# Nanobody variants against a bacterial B3/B4 tRNA-binding domain-containing protein

How does a nanobody hold a surface where greasy side chains lie among charges and exposed backbone? Covering nonpolar groups is generally favorable, but polar groups taken out of water need new partners. That is the problem posed by this site, a patch of loops and helices on a bacterial B3/B4 tRNA-binding domain-containing protein.

Target sequence: MQLNLDPKVTDLGVVIDGVEISGVDNSHYPTELSDYINEEVTKVLANLDADKIKGSPIIQGFFDLHKRIHLPKRNNRPSPETLLKLILKRGELFPINPVVDLYNVISIKSQLALGAHDIDHIAGDVNLRITTGDEKFVPIGANNEPQAIKAGEYGYIDDDNEVICHLETRQVEKTKITPATNHIFYIVQGNTATSQEYVDQVANELLAATTKYLGGQGKLLTIQPMQ

Starting nanobody: DVQLVESGGGLVQPGGSLRLSCAASGFNESDYDLGWFRQAPGKEREFIGAINLVYDLTWYAYSEKGRFTISRDNSKNTLYLQMNSLRPEDTAVYYCAALPKYVDDFESVAYWGQGTLVTVSS

Computed backbone of the complex, before any changes:
């Protein structure tokens, strides 16, 4: 699998890395992972409030990307803002599975938009590009019902013309991480408020933490320009 | 056909204990967690805690730590809420709920039980 990047998306200010990891164990939840997640959430909460979320340059950077494609704020919240507001309200991050919980905790620490996909369900390559409006999109939690995609937005689309991630907001049923998943593609996405160097640092932290707690071997993906 | 049926409510004295049960069926454990909520008179429903059915991990609302324990009978698909050191403020209707697991909707409840009344009074 290759990660291909349309220059039109980088012109908007999207900064990304992809991470591929094979041989993870997502079927068992290590106690040390649960301890790590709880400790890191506690550290973030110690200095977090609603004004700090609102005033975050990184969170604002995602809204600035959305403005450039004329996306309304309502119903299009960047995933790291959603997560930060959630832990502020609840006092903790609720468990889903080891892979998802790990990238979520790193997302709240870094404020980058992180996601994960089961590579075994990706058709061919992943293309981060401007949408044409004819892509198939079946988001998680929609009872397997397809939804329309607007032309002129951006998303991660596989070679079957199926969206795997729309913007940095919604992931899909086709590639969702399950307890049986052992081959992962991570998305690590920043914006104009984040350097490529910072995004690389977070991607390497995610790779190291995943292999430490869940096993496997992985690498940062070489990003190919679309022609 | 998701079914969630609570039982075990009743009258209990302050300082007492009570165990609620929820018989749960008709859903995919990979897609849902099971949880407990309560609604005191004149208040909104309040999250108590939940259990992840695949990993058997429990978690609780920040405010409810220490007195309440969630567990399950693996052979009967039954969720329990053990409540200890009960106070008059714990008087509420207690609901079993099925919670979607995935990140996009952390606050949605997909299915509710009918509820069971707990009254803490002398």
């Amino acid at each position: 699998m290759q990660l291909n990047l349309d220059p039109k998306v980088t012109d908007l200010g999207v900064v990304i890395d992809g991470v591929e990891i094979s041989g993870v164990d997502n079927s068992h939840y290590p106690t040390e992972l649960s301890d790590y997640i709880n400790e890191e959430v506690t550290k973030v909460l110690a200095n977090l409030d609603a004004d700090k979320i609102k005033g975050s340059p990184i969170i604002q950077g995602f809204f600035d990307l959305h403005k450039r494609i004329h996306l309304p704020k309502r119903n299009n919240r960047p995933s790291p803002e959603t997560l930060l507001k959630l832990i502020l309200k609840r006092g903790e991050l609720f468990p889903i599975n080891p892979v998802v919980d790990l990238y979520n905790v790193i997302s709240i620490k870094s404020q980058l938009a992180l996601g994960a996909h089961d590579i075994d369900h990706i058709a061919g390559d992943v293309n981060l590009r401007i949408t044409t409006g004819d892509e198939k999109f079946v988001p998680i939690g929609a009872n397997n019902e397809p939804q329309a995609i607007k032309a002129g937005e951006y998303g991660y689309i596989d070679d079957d013309n199926e969206v795997i991630c729309h913007l940095e907001t919604r992931q899909v049923e086709k590639t969702k991480i399950t307890p049986a998943t052992n081959h992962i593609f991570y998305i690590v996405q920043g914006n104009t408020a984040t350097s490529q160097e910072y995004v690389d640092q977070v991607a390497n932290e995610l790779l190291a933490a995943t292999t430490k707690y869940l096993g496997g071997q992985g690498k940062l993906l070489t990003i190919q320009p679309m022609q | 056909d998701v079914q969630l049926v609570e039982s075990g409510g009743g009258l209990v004295q302050p300082g007492g204990s009570l165990r609620l049960s929820c018989a749960a069926s008709g859903f995919n454990e990979s897609d849902y967690d099971l949880g407990w909520f309560r609604q005191a008179p004149g208040k909104e429903r309040e999250f108590i805690g939940a259990i992840n059915l695949v990993y058997d991990l429990t978690w609780y609302a920040y405010s409810e730590k220490g007195r309440f324990t969630i567990s399950r009978d693996n052979s009967k698909n039954t969720l329990y809420l053990q409540m200890n050191s009960l106070r008059p403020e714990d008087t509420a209707v207690y609901y079993c709920a099925a919670l979607p697991k995935y990140v996009d909707d952390f606050e949605s409840v997909a299915y509710w039980g009918q509820g069971t009344l707990v009254t803490v009074s002398s």

Every structure and outcome here comes from computational prediction, not from an assay. Residues are numbered sequentially along each chain, without an antibody numbering scheme. Each trial makes one mutation in the incumbent, the best nanobody so far, and is compared with it.

1. Is F106E, in CDR3, predicted to bind better than, worse than or the same as the incumbent? Result: Worse. The binder's F106 rests against the target's helical T82, L83 and L86, and its backbone hydrogen-bonds to target R90. With glutamate, the model cannot place the binder reliably. Trading a nonpolar ring for a charge plausibly removes support that this design needs, and the starting nanobody stays the incumbent.

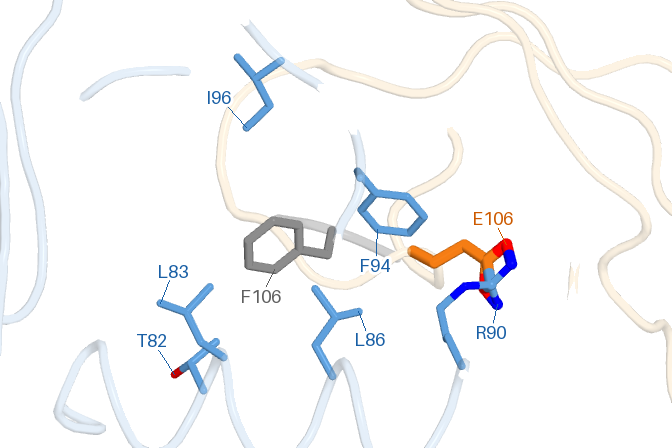
F106E is shown with the old side chain in gray, the new one in orange, and target T82, L83, L86, R90, F94 and I96 in blue. These views use one predicted model apiece and draw its polar contacts as dashes; some don't hold up in repeat predictions, and the text doesn't count them.

2. Does Y55S, in CDR2, weaken predicted binding? Result: Yes, it does. The binder's Y55 hydrogen-bonds to the backbone of target N26 and nestles among S27, H28, Y29, N97, P98 and P179. The variant's placement is uncertain, but serine is probably too short to fill that space, even though it keeps a hydroxyl. Y55 stays.

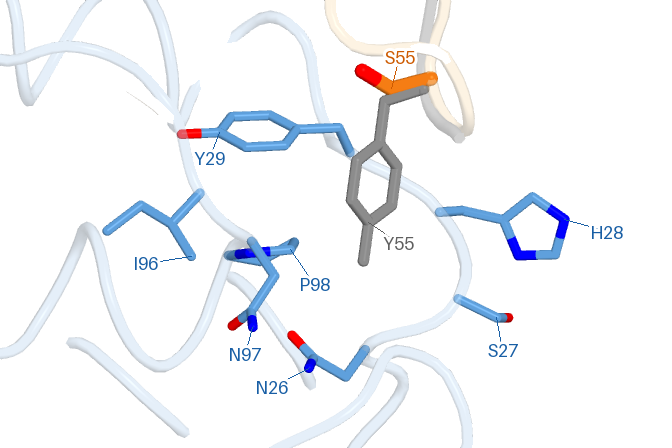
Y55S is laid onto the earlier design's pose, beside target N26, S27, H28, Y29, I96, N97 and P98.

3. Which direction does computed binding move with F106D? Result: Downward. Aspartate, like glutamate, puts a negative charge where the ring meets target T82, L83 and L86, and again no dependable arrangement emerges. Both results suggest that the starting design relies on nonpolar contact with this helix. The incumbent is unchanged.

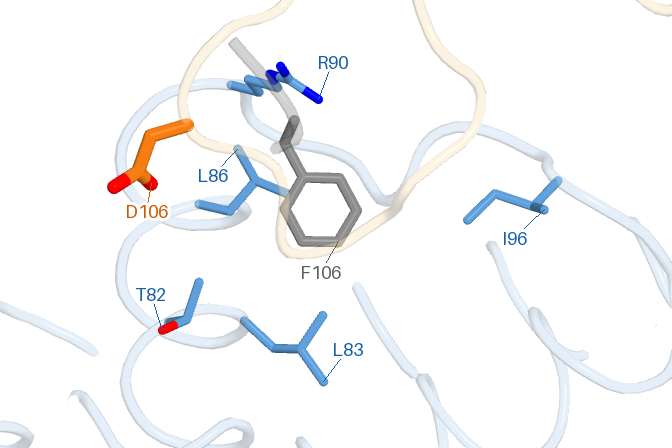
F106D is laid onto the earlier design's pose, beside target T82, L83, L86, R90 and I96.

4. Would D104L, in CDR3, strengthen the binder's modelled grip? Result: Yes, it strengthens predicted binding. The binder's D104 only grazes target R170, whereas leucine settles against target L86. The likely benefit is that a little-used charge gives way to a hydrophobic side chain suited to the helix. The D104L variant becomes the incumbent.

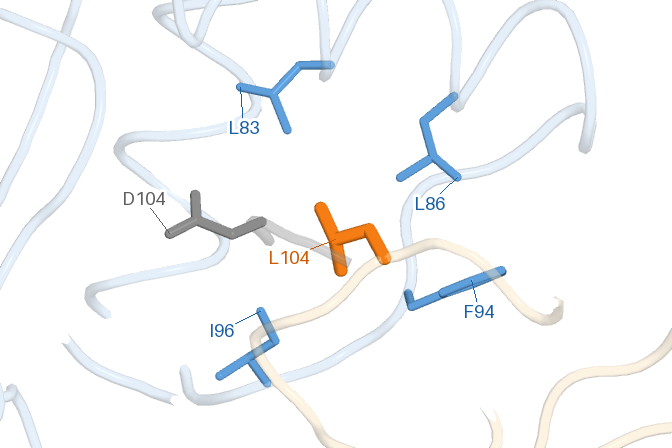
D104L is shown with the old binder laid onto the new pose, near target L83, L86, F94 and I96.

5. True or false: compared with the incumbent, Y102I in CDR3 changes predicted binding very little. Result: False; it deteriorates sharply. The binder's Y102 lies against I140 in a target loop. Isoleucine is also hydrophobic, but its short, branched shape may be a poor substitute for a flat ring. The modelled complex is too uncertain to show new contacts, and Y102 stays.

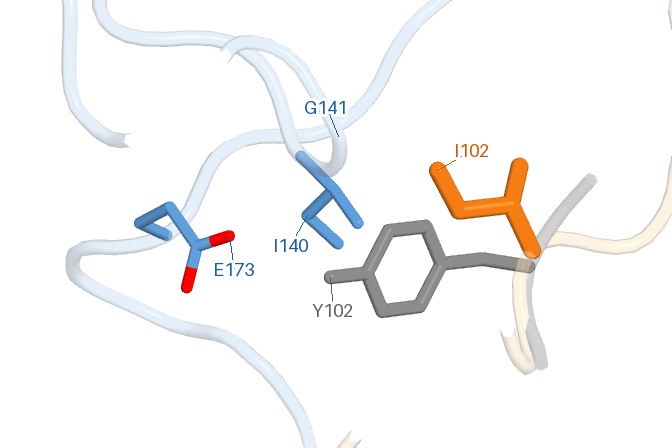
Y102I is shown with target I140, G141 and E173.

6. Is D33H, in CDR1, expected to leave binding better, worse or the same? Result: Better. The binder's D33 hardly reaches target P95, while histidine hydrogen-bonds to that residue's backbone. Elsewhere, binder Y102 gains a hydrogen bond to target N97, and binder L104 loses its contact with target L86. Histidine can donate a hydrogen bond where charged aspartate cannot, which may explain the gain, though the other shifts could contribute. D33H joins D104L in the incumbent.

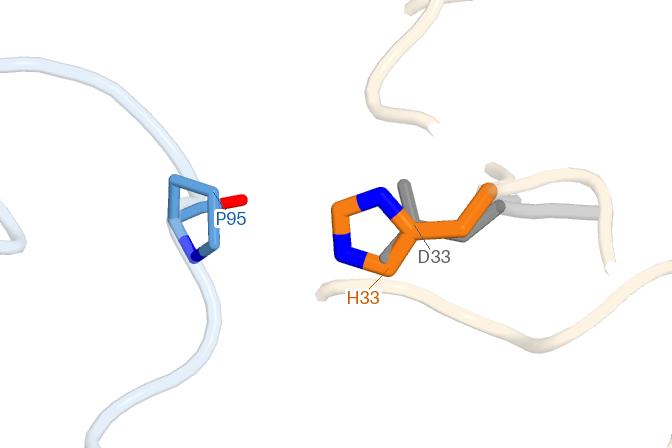
D33H is shown beside target P95.

7. Does V54L, in CDR2, weaken computed binding? Result: Yes, it does. Valine and leucine both touch target P179, so the extra carbon finds no new partner. The hydrogen bond from binder Y102 to target N97 also disappears. The larger side chain may disturb the fit, but these contacts do not establish the cause. V54 stays.

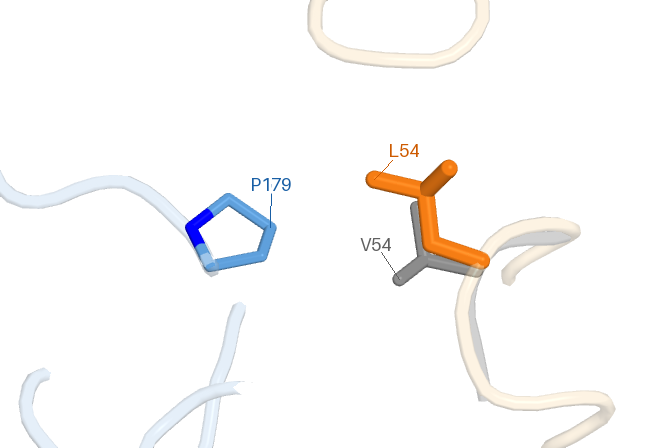
V54L is shown beside target P179.

8. Which direction does predicted binding move with L104P? Result: Nowhere; it stays about flat. In the incumbent, L104 now leans on target T82 and L83, while proline only brushes T82. Binder Y102 also loses its hydrogen bonds to target N97 and the I177 backbone, at no evident net cost. Since proline serves about as well, the earlier gain at 104 may owe more to removing aspartate than to leucine's particular contacts. The incumbent keeps L104.

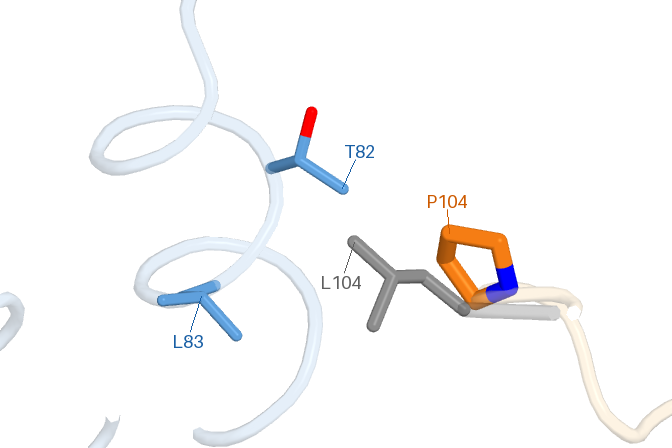
L104P is shown with target T82 and L83.

9. Would L99R, in CDR3, strengthen the modelled hold on the target? Result: Yes, predicted binding improves. Neither leucine nor arginine makes a lasting contact with the target, so the contacts do not explain this result. L99R is carried forward with D33H and D104L.

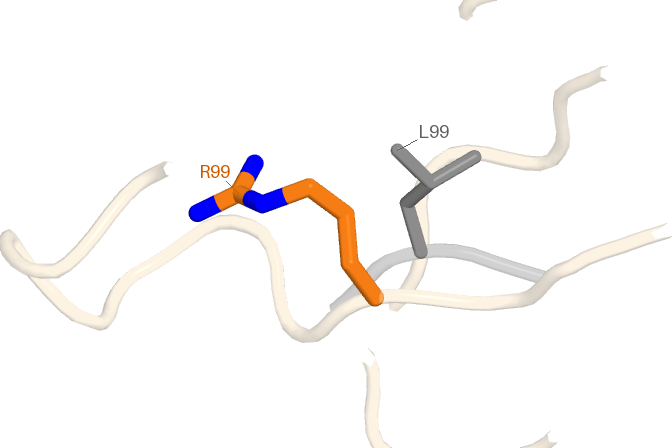
L99R is shown with no target residue close enough to be drawn.

10. True or false: L57F, in CDR2, changes computed binding very little. Result: False; it deteriorates greatly. The binder's L57 fits against target Y29 and P95. Phenylalanine keeps both neighbors and also reaches target S34, so touching more residues is no guarantee of a better design. The rigid, bulkier ring may fit this spot awkwardly. L57 stays.

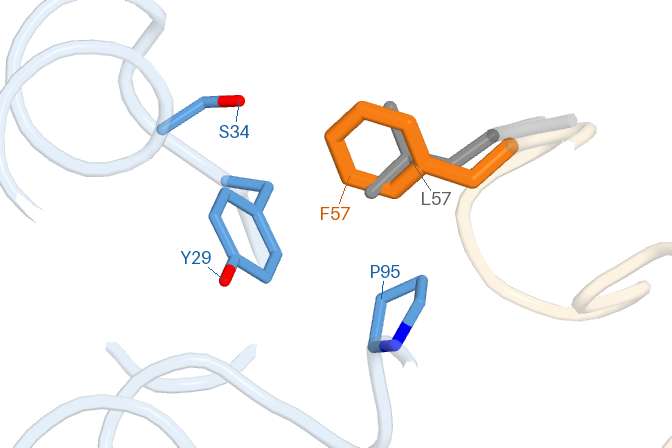
L57F is shown with target Y29, S34 and P95.

11. Is F106E, made in the present incumbent, predicted to bind better, worse or the same? Result: About the same. Here the binder's F106 contacts target L86 and F94. Glutamate keeps the F94 contact, lies along target R90 and forms a salt bridge with it. Meanwhile, binder K101 loses contact with target I96, and binder E107 loses its salt bridge to target K89. The new charge pair may offset these losses, and the mutations adopted since trial 1 may make the ring less necessary. The incumbent retains F106.

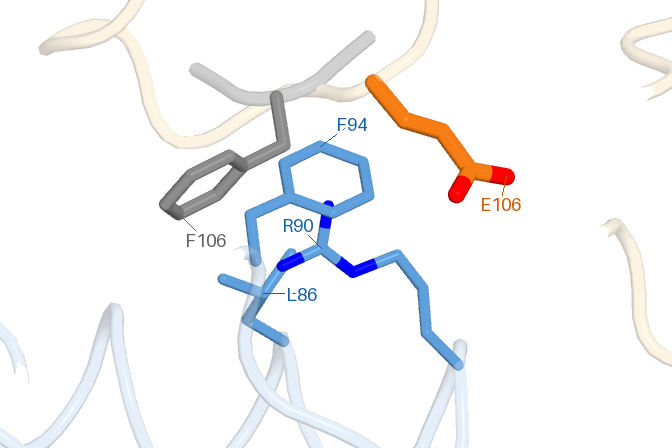
F106E is shown with target L86, R90 and F94.

12. Does Y55M weaken modelled binding? Result: Yes, by a wide margin. Methionine still meets target H28, Y29, N97, P98 and P179, but lacks tyrosine's contact with S27 and its hydrogen bond to the N26 backbone. A flexible nonpolar chain apparently cannot replace a broad ring with a polar tip. Y55 is kept.

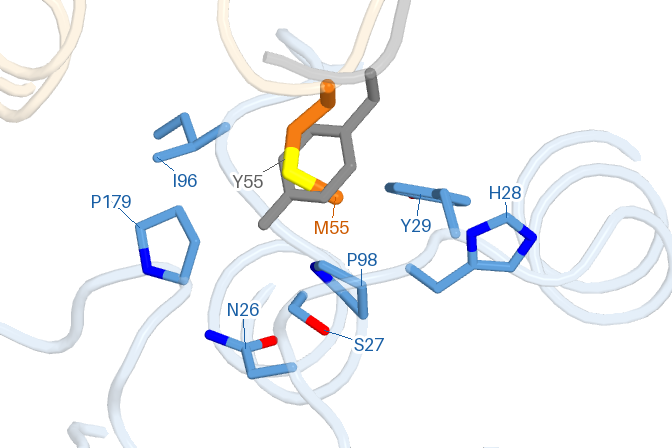
Y55M is shown with target N26, S27, H28, Y29, I96, P98 and P179.

13. Which direction does expected binding move with Y55V? Result: Steeply downward. Valine has neither the reach nor the hydroxyl that tyrosine uses at target N26, and the model settles on no trustworthy complex. Together with serine and methionine, it suggests that neither a hydroxyl nor hydrophobicity alone is enough here. The incumbent stands.

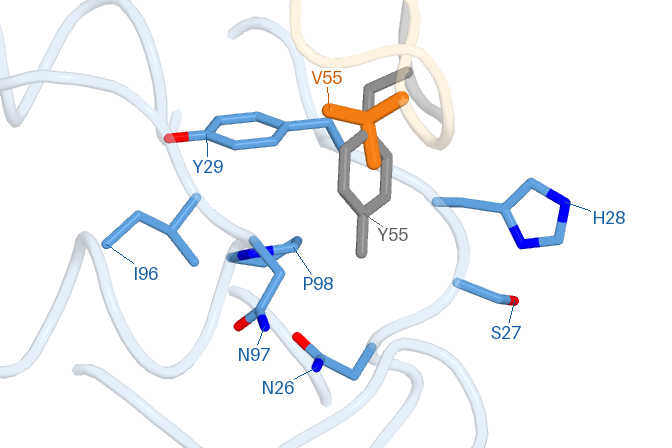
Y55V is shown with target N26, S27, H28, Y29, I96, N97 and P98.

14. Would Y102F strengthen the predicted grip? Result: No, it stays roughly where it is. Phenylalanine preserves the contacts with target I96, I140 and K176 while giving up the hydrogen bonds to N97 and the I177 backbone. Set beside Y102I, this suggests that the aromatic ring matters much more than its hydroxyl. The incumbent keeps Y102.

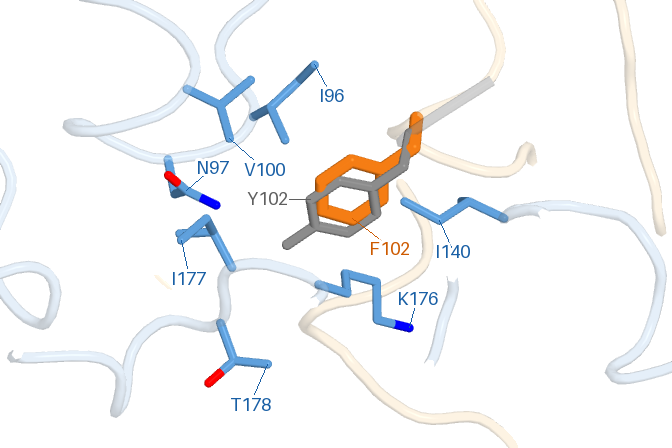
Y102F is shown with target I96, N97, V100, I140, K176, I177 and T178.

The best design overall carries D33H, L99R and D104L. Its predicted binding is far better than that of the starting nanobody, and its interface is modelled with confidence.

Final nanobody: DVQLVESGGGLVQPGGSLRLSCAASGFNESDYHLGWFRQAPGKEREFIGAINLVYDLTWYAYSEKGRFTISRDNSKNTLYLQMNSLRPEDTAVYYCAARPKYVLDFESVAYWGQGTLVTVSS

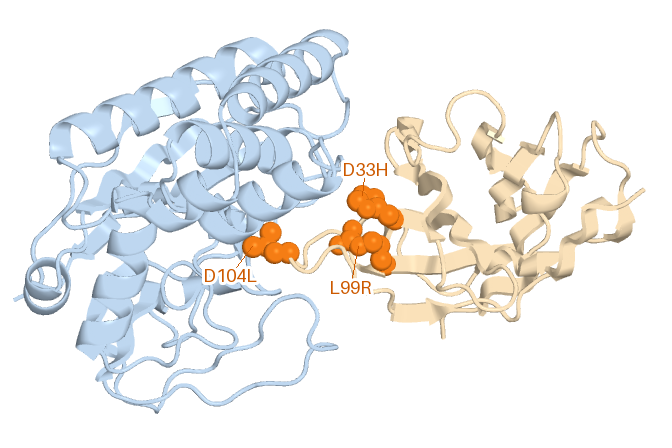
The whole final complex is shown with the target in pale blue, the binder in pale orange, and the side chains that differ from the start as orange spheres.

What does this target want from a binder? The predictions favor two aromatic anchors. One is tyrosine at binder position 55, spanning the target loop from N26 to Y29. The other is tyrosine or phenylalanine at 102, against target I96, I140 and K176. They also favor modest aliphatic side chains in CDR2, V54 and L57, and histidine at 33, which joins binder N52 in hydrogen-bonding to the target backbone around P95. Binder W59 adds contact with target E92, F94 and P95, while binder D31 and E107 pair with the target's positive charges, though these three and N52 are untested.

Near the target helix, the predictions favor an uncharged residue at binder position 104, with leucine and proline about equal. Phenylalanine is the safer choice at 106, since glutamate is tolerated in the improved design but both acidic residues set back the starting one. Arginine is preferred to leucine at 99 for reasons the contacts leave open. The changes to avoid, by these predictions, are replacing the ring at 55 or 102 with a nonaromatic side chain and adding bulk at 54 or 57.